# Side-chain swaps in a nanobody against a Nocardia DUF4288 protein

The site on this DUF4288 domain-containing protein from Nocardia is chemically mixed: a helix bearing acidic, polar and hydrophobic side chains lies beside a strand. A binder must cover the nonpolar surface while finding partners for the polar groups it takes out of water. All structures and binding effects described here come from computation rather than measurement.

Target sequence: MAKSPYIAITLFKFTSDAPDHVPLYREDTTLVYAESEEEARELAEVNFRSDEGSYKNEAGDSITVTPTAIIDVTASLTSDLSEGGDLYSRHFRDFEAYSKWETLLDD

Starting nanobody: QVQLVESGGGLVQAGGSLRLSCAASGSISDIKGMGWYRQAPGKQRELVATISTYDTTDYADSVKGRFTISRDNAKNTVYLQMNSLKPEDTAVYYCRHFIKSLGVLQAYWGQGTQVTVSS

Predicted structure:
Amino acid sequence: MAKSPYIAITLFKFTSDAPDHVPLYREDTTLVYAESEEEARELAEVNFRSDEGSYKNEAGDSITVTPTAIIDVTASLTSDLSEGGDLYSRHFRDFEAYSKWETLLDD
Amino acid sequence: QVQLVESGGGLVQAGGSLRLSCAASGSISDIKGMGWYRQAPGKQRELVATISTYDTTDYADSVKGRFTISRDNAKNTVYLQMNSLKPEDTAVYYCRHFIKSLGVLQAYWGQGTQVTVSS
């Protein structure tokens, strides 16, 4: 079967061995070309697990990357990306919670 | 344009050994995972073994203890060492790599190599 575009949303946690560390989180949106939603989920899982590990930053702190969650894997809203279009939509009702989370609103 | 080329298949007697290789070439930026699959005539393709970029391995129950997956990062090559081969291992073996290139994640397949185990 031909490959189609899927959107995968994944969450990672970054922790440090430095004293008084506060964890940092990263949410990735990834374009996945797959023949089915099942294959797209398999690809997302492999990609998600491949980022697990540790490294040293330039300050010498040991940073641990922990795959935390696969938030969603779903077909792109637009199947032919050559002309652009909507990729992903998520609905919510609690704007107060969103405003506390979304730092770009408070510039 | 990524190409995967398998080698090392052939005919072997039961109890024998074979080593498969899969070399990746082309525009390769970020290999996320590698694996081997097999398909016997009239059956669905099945997972045999996977190896992560941190050398974490996983195996199908039917091959545990007999097959070993490994890799050589310098050569962009993954291997499957197959020991104690049984007639039920007869299949076309395919390598599959999960590659992220220019931000796009997808899987690539090799053309396959025949493994035949005679009794």

Residues are numbered sequentially along each chain, not by an antibody scheme. Every swap is in the binder, and each step modifies the best design so far, called the reference. Initially, CDR3 pairs with the target strand and rests against the helix, while CDR1 and CDR2 reach the helix's far end.

## Step 1: F98L and L105F

Here two CDR3 swaps, F98L and L105F, are examined. Phe98 rests on target Glu42, Leu43 and Val46. Leu105 pairs its backbone with target Leu31 and Tyr33 and packs against Val32, Leu43 and Asn47. Predicted binding is greatly diminished. No reliable pose emerges, but both replacements are hydrophobic, suggesting that shape matters too.

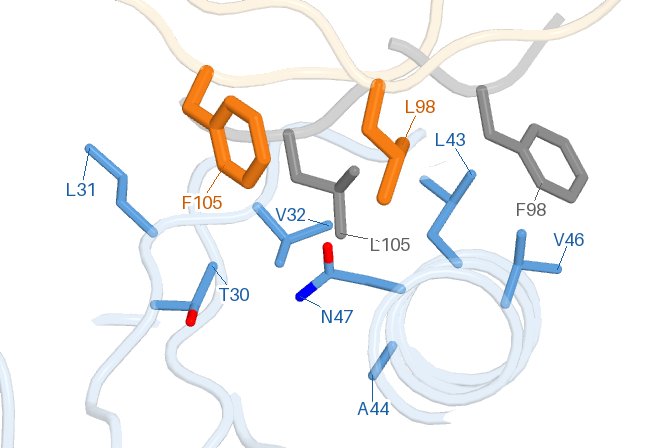
L105F and F98L near target Leu31, Leu43 and Val46, with old side chains gray, new ones orange and target residues blue. These views use one predicted model apiece and draw its polar contacts as dashes; the text counts only contacts that most of the models share.

## Step 2: K32N, Y54K and K100H

Lys32 in CDR1 hydrogen-bonds to target Asn47 and forms a salt bridge with Asp51. Tyr54 in CDR2 engages target Glu52, and Lys100 in CDR3 grazes Thr30 and Asn47. Together, K32N, Y54K and K100H sharply weaken predicted binding. The pose is uncertain; short, neutral Asn32 cannot keep the salt bridge, though no swap is isolated.

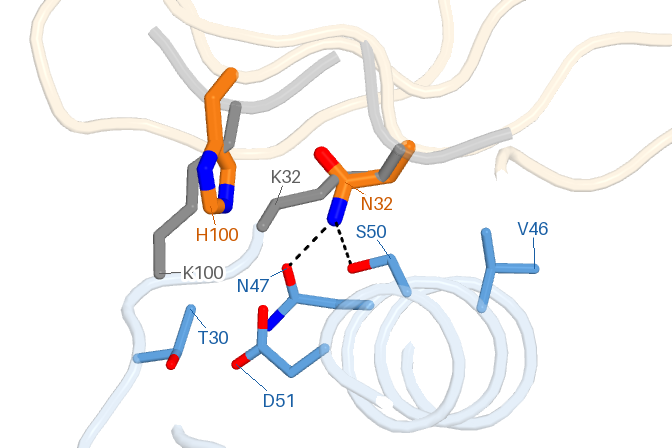
K32N and K100H near target Thr30, Asn47 and Asp51.

## Step 3: G33A, T53S, Y54F and F98H

Binder Gly33 and Thr53 brush target Val46 and Ser50, respectively; Tyr54 bonds to the Glu52 backbone, and Phe98 lies on the helix. The G33A/T53S/Y54F/F98H variant should bind less tightly than the reference. It cannot be placed confidently. Losing the tyrosine hydroxyl or setting polar histidine against hydrophobic surface could contribute.

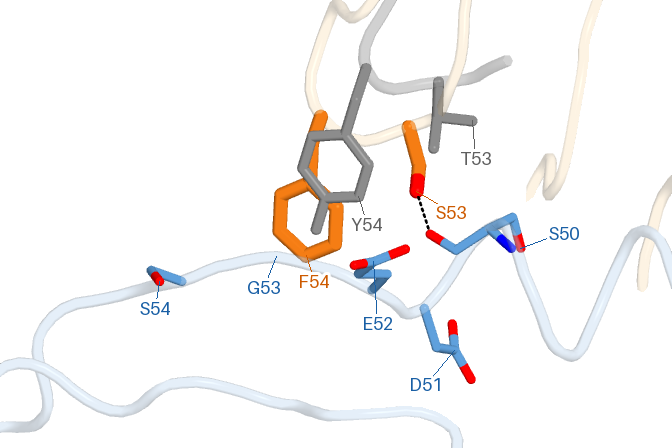
Y54F and T53S near target Ser50, Asp51 and Glu52.

## Step 4: T53Q, K100S, G103F and V104N

Thr53, Lys100 and Gly103 make only glancing contacts, whereas Val104 packs against target Tyr33. Combining T53Q, K100S, G103F and V104N likely makes a much looser binder. Without a dependable pose, added bulk at 103 and polarity at 104 are only possible causes.

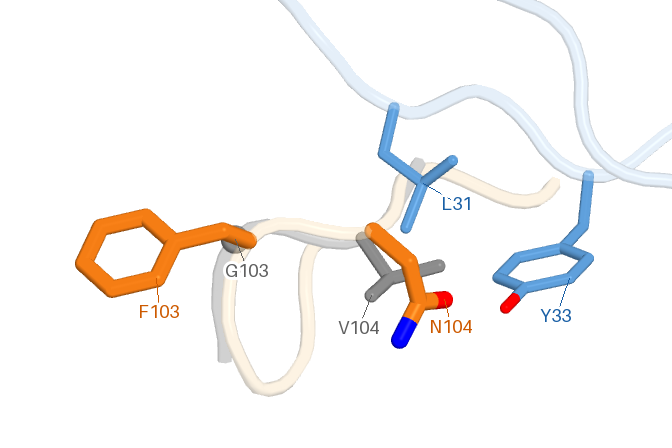
V104N and G103F beside target Leu31 and Tyr33.

## Step 5: Q106W

Gln106 in CDR3 hydrogen-bonds to target Lys3 and leans on Tyr33. Introduced into the reference, Q106W produces a predicted loss in binding. Tryptophan packs against both residues but forfeits the hydrogen bond, presumably because it lacks glutamine's acceptor oxygen. Elsewhere, Leu105 gains packing on target Thr30 and Lys32 loses it on Asn47.

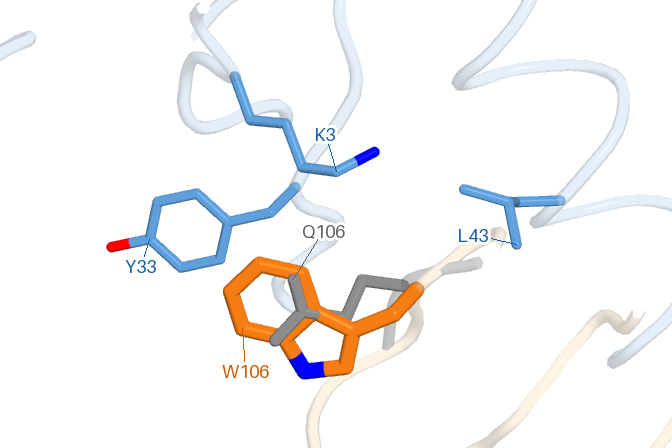
Q106W with target Lys3, Tyr33 and Leu43.

## Step 6: T53Q, F98W, L105I and Q106F

Thr53 skims target Ser50, Phe98 and Leu105 share Leu43, and Gln106 bonds to Lys3. The T53Q/F98W/L105I/Q106F form performs far worse than the reference in prediction. Its pose is unresolved. Tryptophan may crowd the helix, and phenylalanine cannot accept the bond from target Lys3.

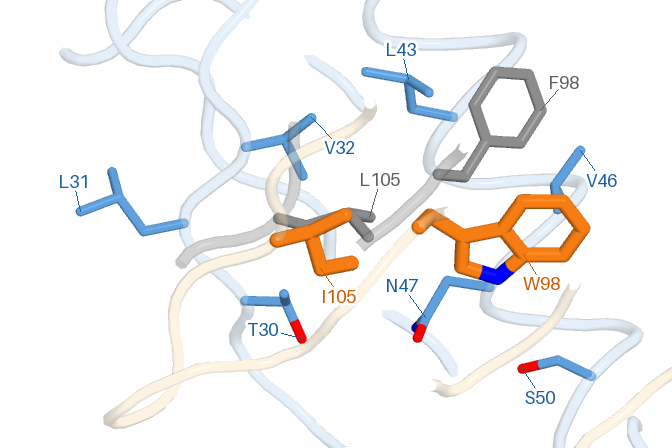
L105I and F98W near target Leu31, Leu43 and Val46.

## Step 7: K32Y and M34Q

Here K32Y and M34Q are examined in CDR1. Lys32 engages target Asn47 and Asp51, while Met34 has no lasting target contact. Predicted binding is enhanced, and both swaps are carried forward.

Tyr32 gives up the salt bridge but packs on target Val46 and Asn47 and bonds to the Leu43 backbone. Lys100 gains a hydrogen bond to Asn47, and Val104 and Leu105 extend their packing to target Leu31 and Thr30, respectively. Broader coverage may outweigh the lost charge, although Gln34, still off the interface, could act indirectly.

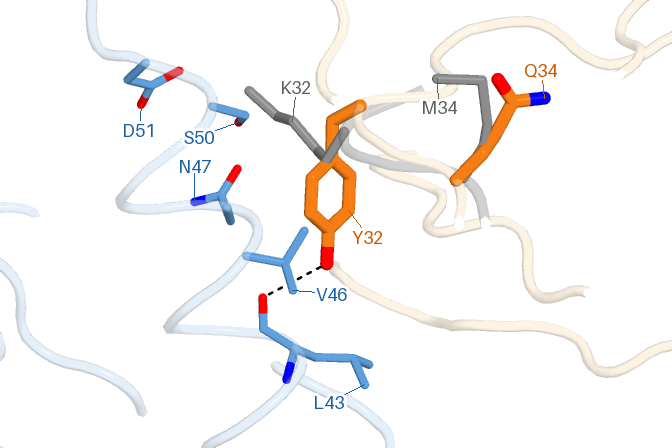
K32Y and M34Q with target Leu43, Val46, Asn47 and Asp51.

## Step 8: R96M, V104I and L105S

Arg96 in CDR3 forms salt bridges with target Glu39 and Glu42, while Val104 and Leu105 line the strand. R96M, V104I and L105S together severely weaken predicted binding. No trustworthy pose results. Methionine removes a charge and serine removes hydrophobic surface, and either might be costly.

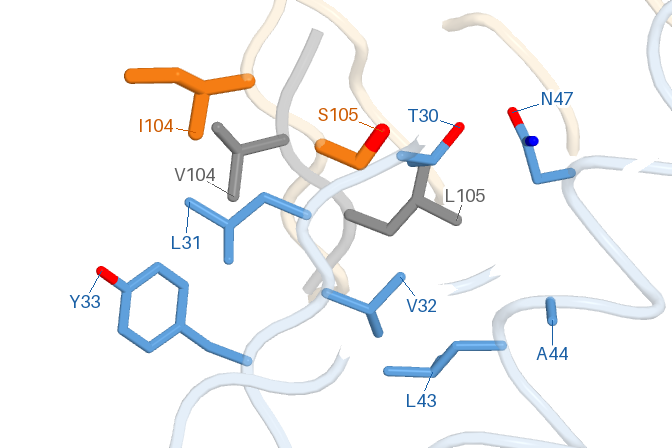
L105S and V104I near target Leu31, Tyr33 and Leu43.

## Step 9: A107V

Ala107 in CDR3 bonds through its backbone to target Lys3 and packs against Leu43. The A107V variant should bind much less tightly than the reference. The complex is no longer confidently modelled, suggesting that there is little room here for a branched side chain.

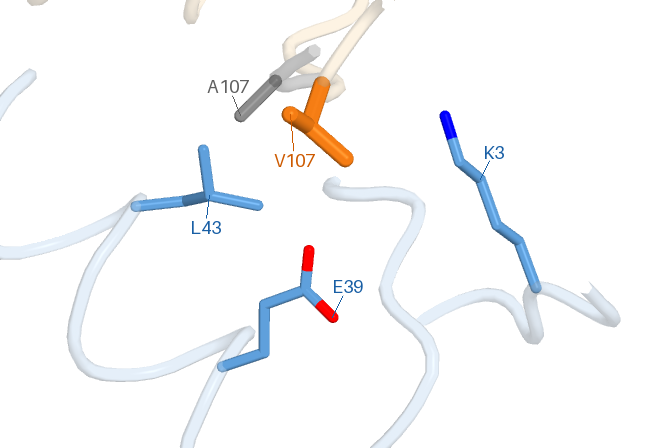
A107V with target Lys3, Glu39 and Leu43.

## Step 10: G103L

Gly103 in CDR3 lightly touches target Thr30 and Leu31. G103L likely makes a looser binder. Leucine adds no firm contact, and Gln106 loses its bond to target Lys3. The loop may depend on glycine's backbone freedom.

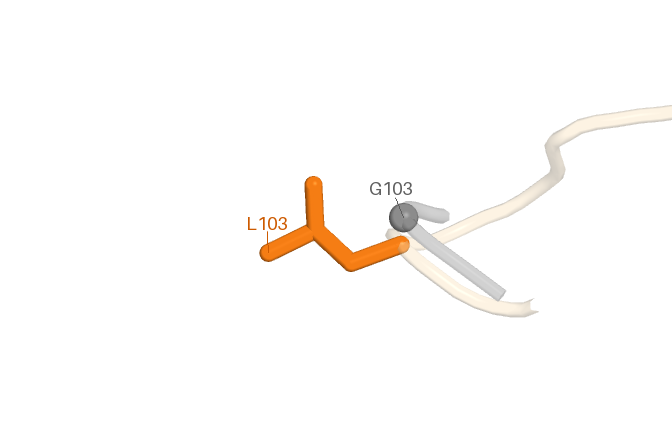
G103L, with no target residue near enough to be drawn.

## Step 11: Y54L, L105M and A107V

In this reference, Tyr54 only grazes target Ser50 and Glu52, while Leu105 and Ala107 both contact Leu43. Introducing Y54L, L105M and A107V produces a large predicted loss in binding. The pose is again doubtful. A107V may be sufficient explanation, so little is learned about the other swaps.

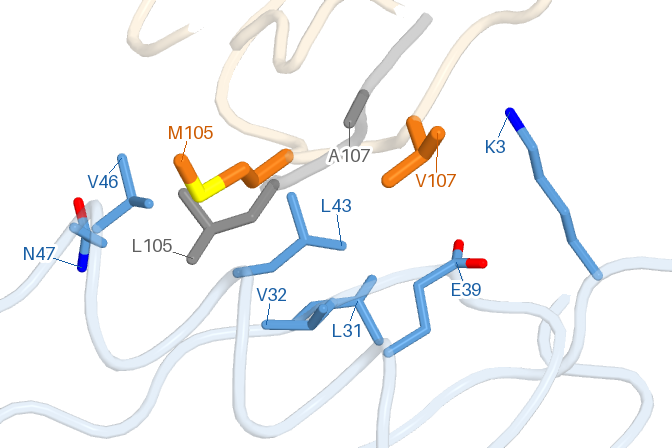
L105M and A107V near target Lys3, Leu31 and Leu43.

## Step 12: Y54K

Tyr54 sits loosely by target Ser50 and Glu52, where the helix ends. The Y54K form performs better than the reference in prediction and replaces it.

Lys54 hydrogen-bonds to the backbones of target Ser50, Asp51 and Glu52 and packs against Glu52. A helix's C-terminal end exposes carbonyl oxygens, which plausibly suit a flexible, positive side chain. The loss in step 2 may therefore reflect the accompanying swaps or the earlier background.

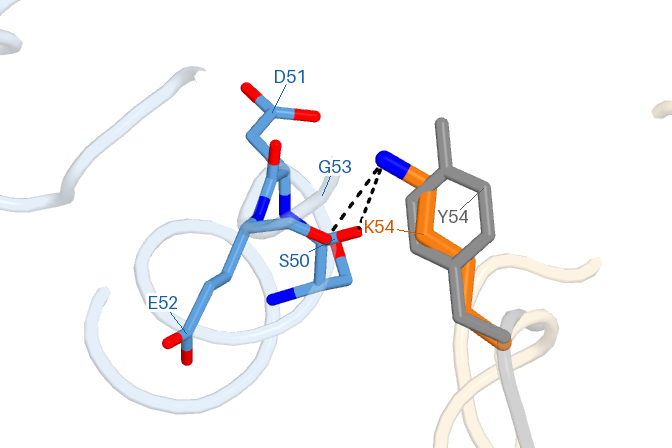
Y54K with target Ser50, Asp51 and Glu52.

## Step 13: R96H

Here R96H is examined. Arg96 packs on target Glu39 and pairs its charge with Glu39 and Glu42. Predicted binding is strongly diminished. No pose is credible; histidine, shorter and mostly neutral, probably cannot bridge the two carboxylates.

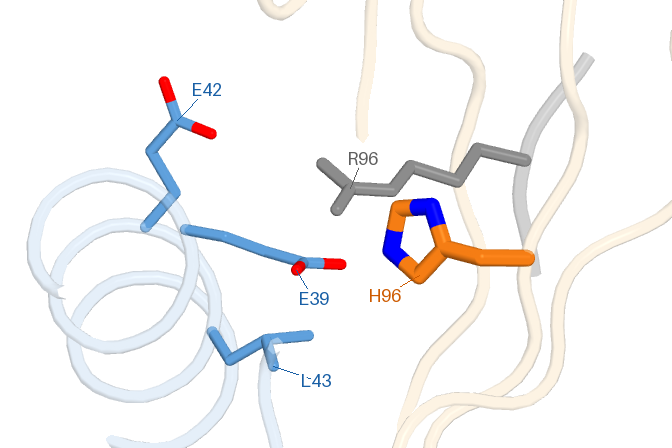
R96H with target Glu39, Glu42 and Leu43.

## Step 14: Y32R and L105V

Tyr32 covers target Val46 and Asn47 and bonds to the Leu43 backbone; Leu105 packs between strand and helix. Y32R with L105V weakens predicted binding.

Arg32 bonds to target Asn47 and Ser50 and restores the Asp51 salt bridge. Val105 keeps the strand pairing but loses packing on target Thr30 and Val32. Phe98 gains contact with Glu42 as framework Tyr37 loses it, and binder Ser52 and Lys54 release target Ser50. These losses may outweigh the recovered charge pair.

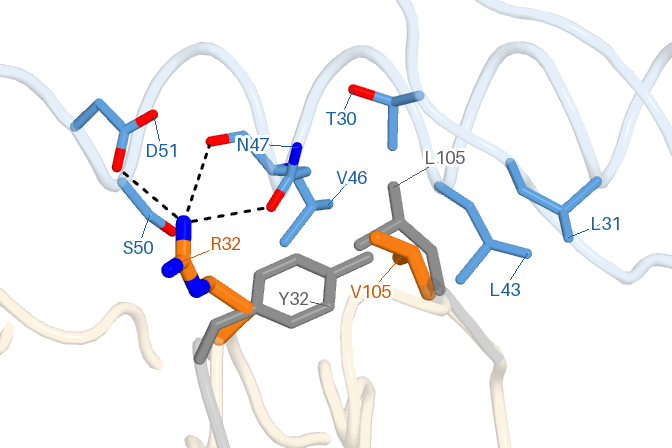
L105V and Y32R with target Leu31, Leu43, Asn47 and Asp51.

## Step 15: Y32R, F98I and L105V

Tyr32 and Leu105 start with the same contacts as in step 14, and Phe98 packs on target Leu43 and Val46. The Y32R/F98I/L105V variant should bind more tightly than the reference, and all three swaps are kept.

Arg32 again engages target Asn47, Ser50 and Asp51, adding a bond to the Asn47 backbone. Ile98 covers Leu43 and Val46, while Val105 retains strand pairing but packs only on Asn47. The losses at Tyr37, Ser52 and Lys54 recur. Only F98I separates this design from step 14, so isoleucine makes the difference in this background, perhaps because a compact side chain lets its neighbors settle.

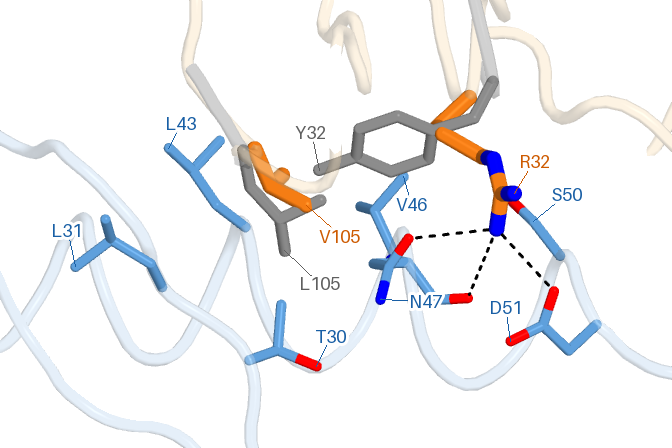
L105V and Y32R beside target Leu31, Val46, Asn47 and Asp51.

## Step 16: T53N

Thr53 in CDR2 scarcely reaches target Ser50. T53N likely makes the binder neither tighter nor looser, and the reference stands. Asn53 packs on Ser50, and both it and Lys54 bond to that residue's backbone. The new bonds may merely repay the cost of displacing water.

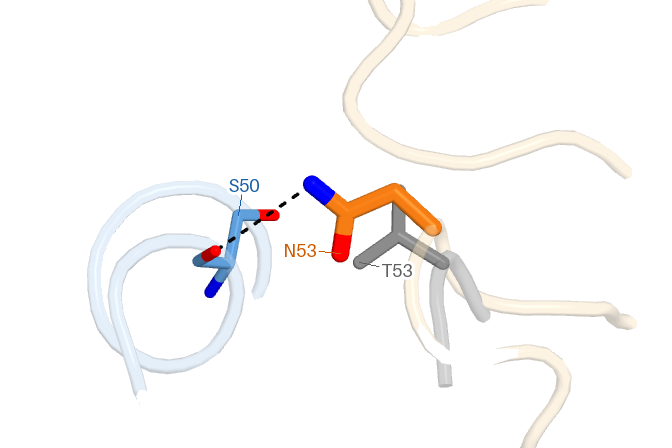
T53N beside target Ser50.

## Step 17: R96Q

Arg96 still pairs with target Glu39 and Glu42. Introduced into the reference, R96Q produces a predicted loss in binding. Gln96 only brushes target Leu43, and Lys54 stops packing on Glu52. As with methionine and histidine, the missing positive charge is a likely cause.

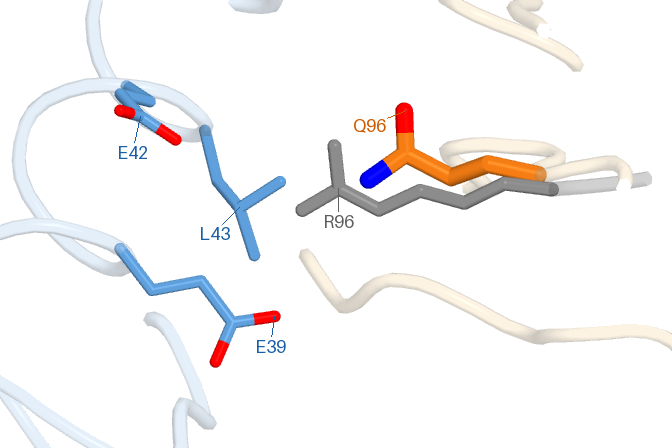
R96Q with target Glu39, Glu42 and Leu43.

## Step 18: I98M and V104L

Ile98 packs on target Leu43 and Val46, and Val104 on Leu31 and Tyr33. The I98M/V104L form performs far worse than the reference in prediction. Both positions keep their partners, Met98 adds Glu42, and Lys54 loses its packing on Glu52. These modest shifts do not explain so large a drop.

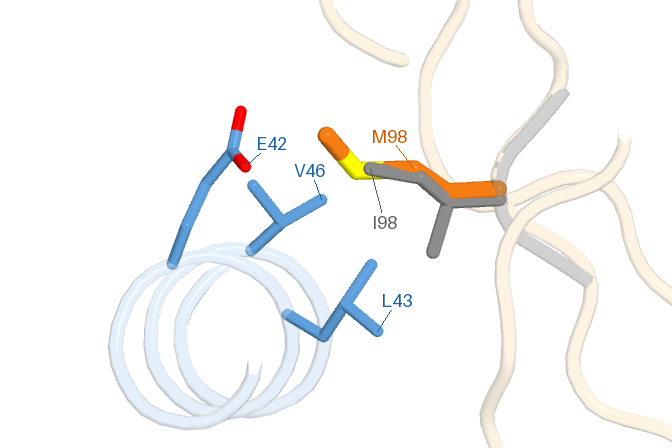
I98M with target Glu42, Leu43 and Val46.

## Step 19: T53N, T56I, S101N and L102E

Here T53N, T56I, S101N and L102E are examined. Thr53 grazes target Ser50, while Thr56 in CDR2 and Ser101 and Leu102 in CDR3 have no persistent target contact. Predicted binding is enhanced, and all four swaps are retained.

Asn53 and Lys54 bond to the Ser50 backbone as in step 16, and the other three new residues stay off the interface. Since T53N alone is neutral, the gain appears to need at least one of them, but the contacts do not show why.

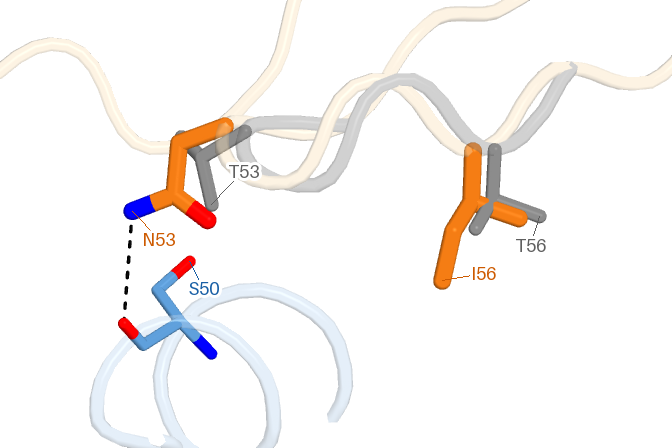
T53N and T56I near target Ser50.

## What the target favors

The step 19 design is the best overall, with a confidently modelled interface and predicted binding far above that of the start. It carries K32R, M34Q, T53N, Y54K, T56I, F98I, S101N, L102E and L105V.

Final nanobody: QVQLVESGGGLVQAGGSLRLSCAASGSISDIRGQGWYRQAPGKQRELVATISNKDITDYADSVKGRFTISRDNAKNTVYLQMNSLKPEDTAVYYCRHIIKNEGVVQAYWGQGTQVTVSS

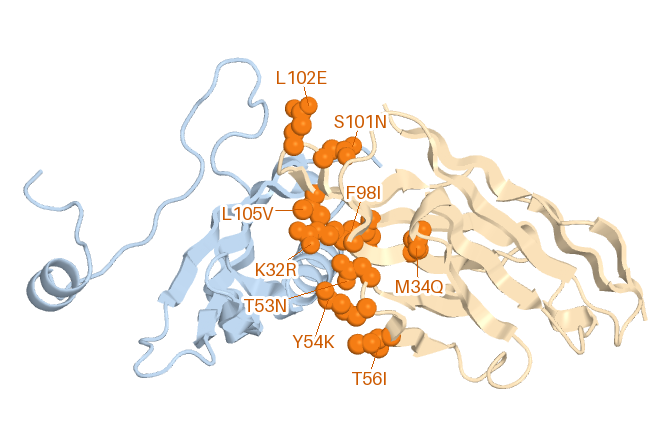
The final complex, with the target pale blue, the binder pale orange and side chains that differ from the start as orange spheres.

The predictions favor positive side chains at both ends of the target helix: Arg96 against Glu39 and Glu42, Arg32 against Asn47 and Asp51, and Lys54 at the backbone of Ser50 and Glu52, with Asn53 a tolerated neighbor. Between them, they favor compact hydrophobic packing, with Ile98 on target Leu43 and Val46. Arg32 and Val105 come out ahead only when accompanied by Ile98.

Along the target strand, the favored CDR3 has Val104 packing on Leu31 and Tyr33, the Val105 backbone paired with those residues, and Gln106 and the Ala107 backbone bonded to target Lys3. The predictions argue against removing the charge at binder position 96, enlarging Gly103 or Ala107, or trading the hydrogen bond of Gln106 for aromatic bulk.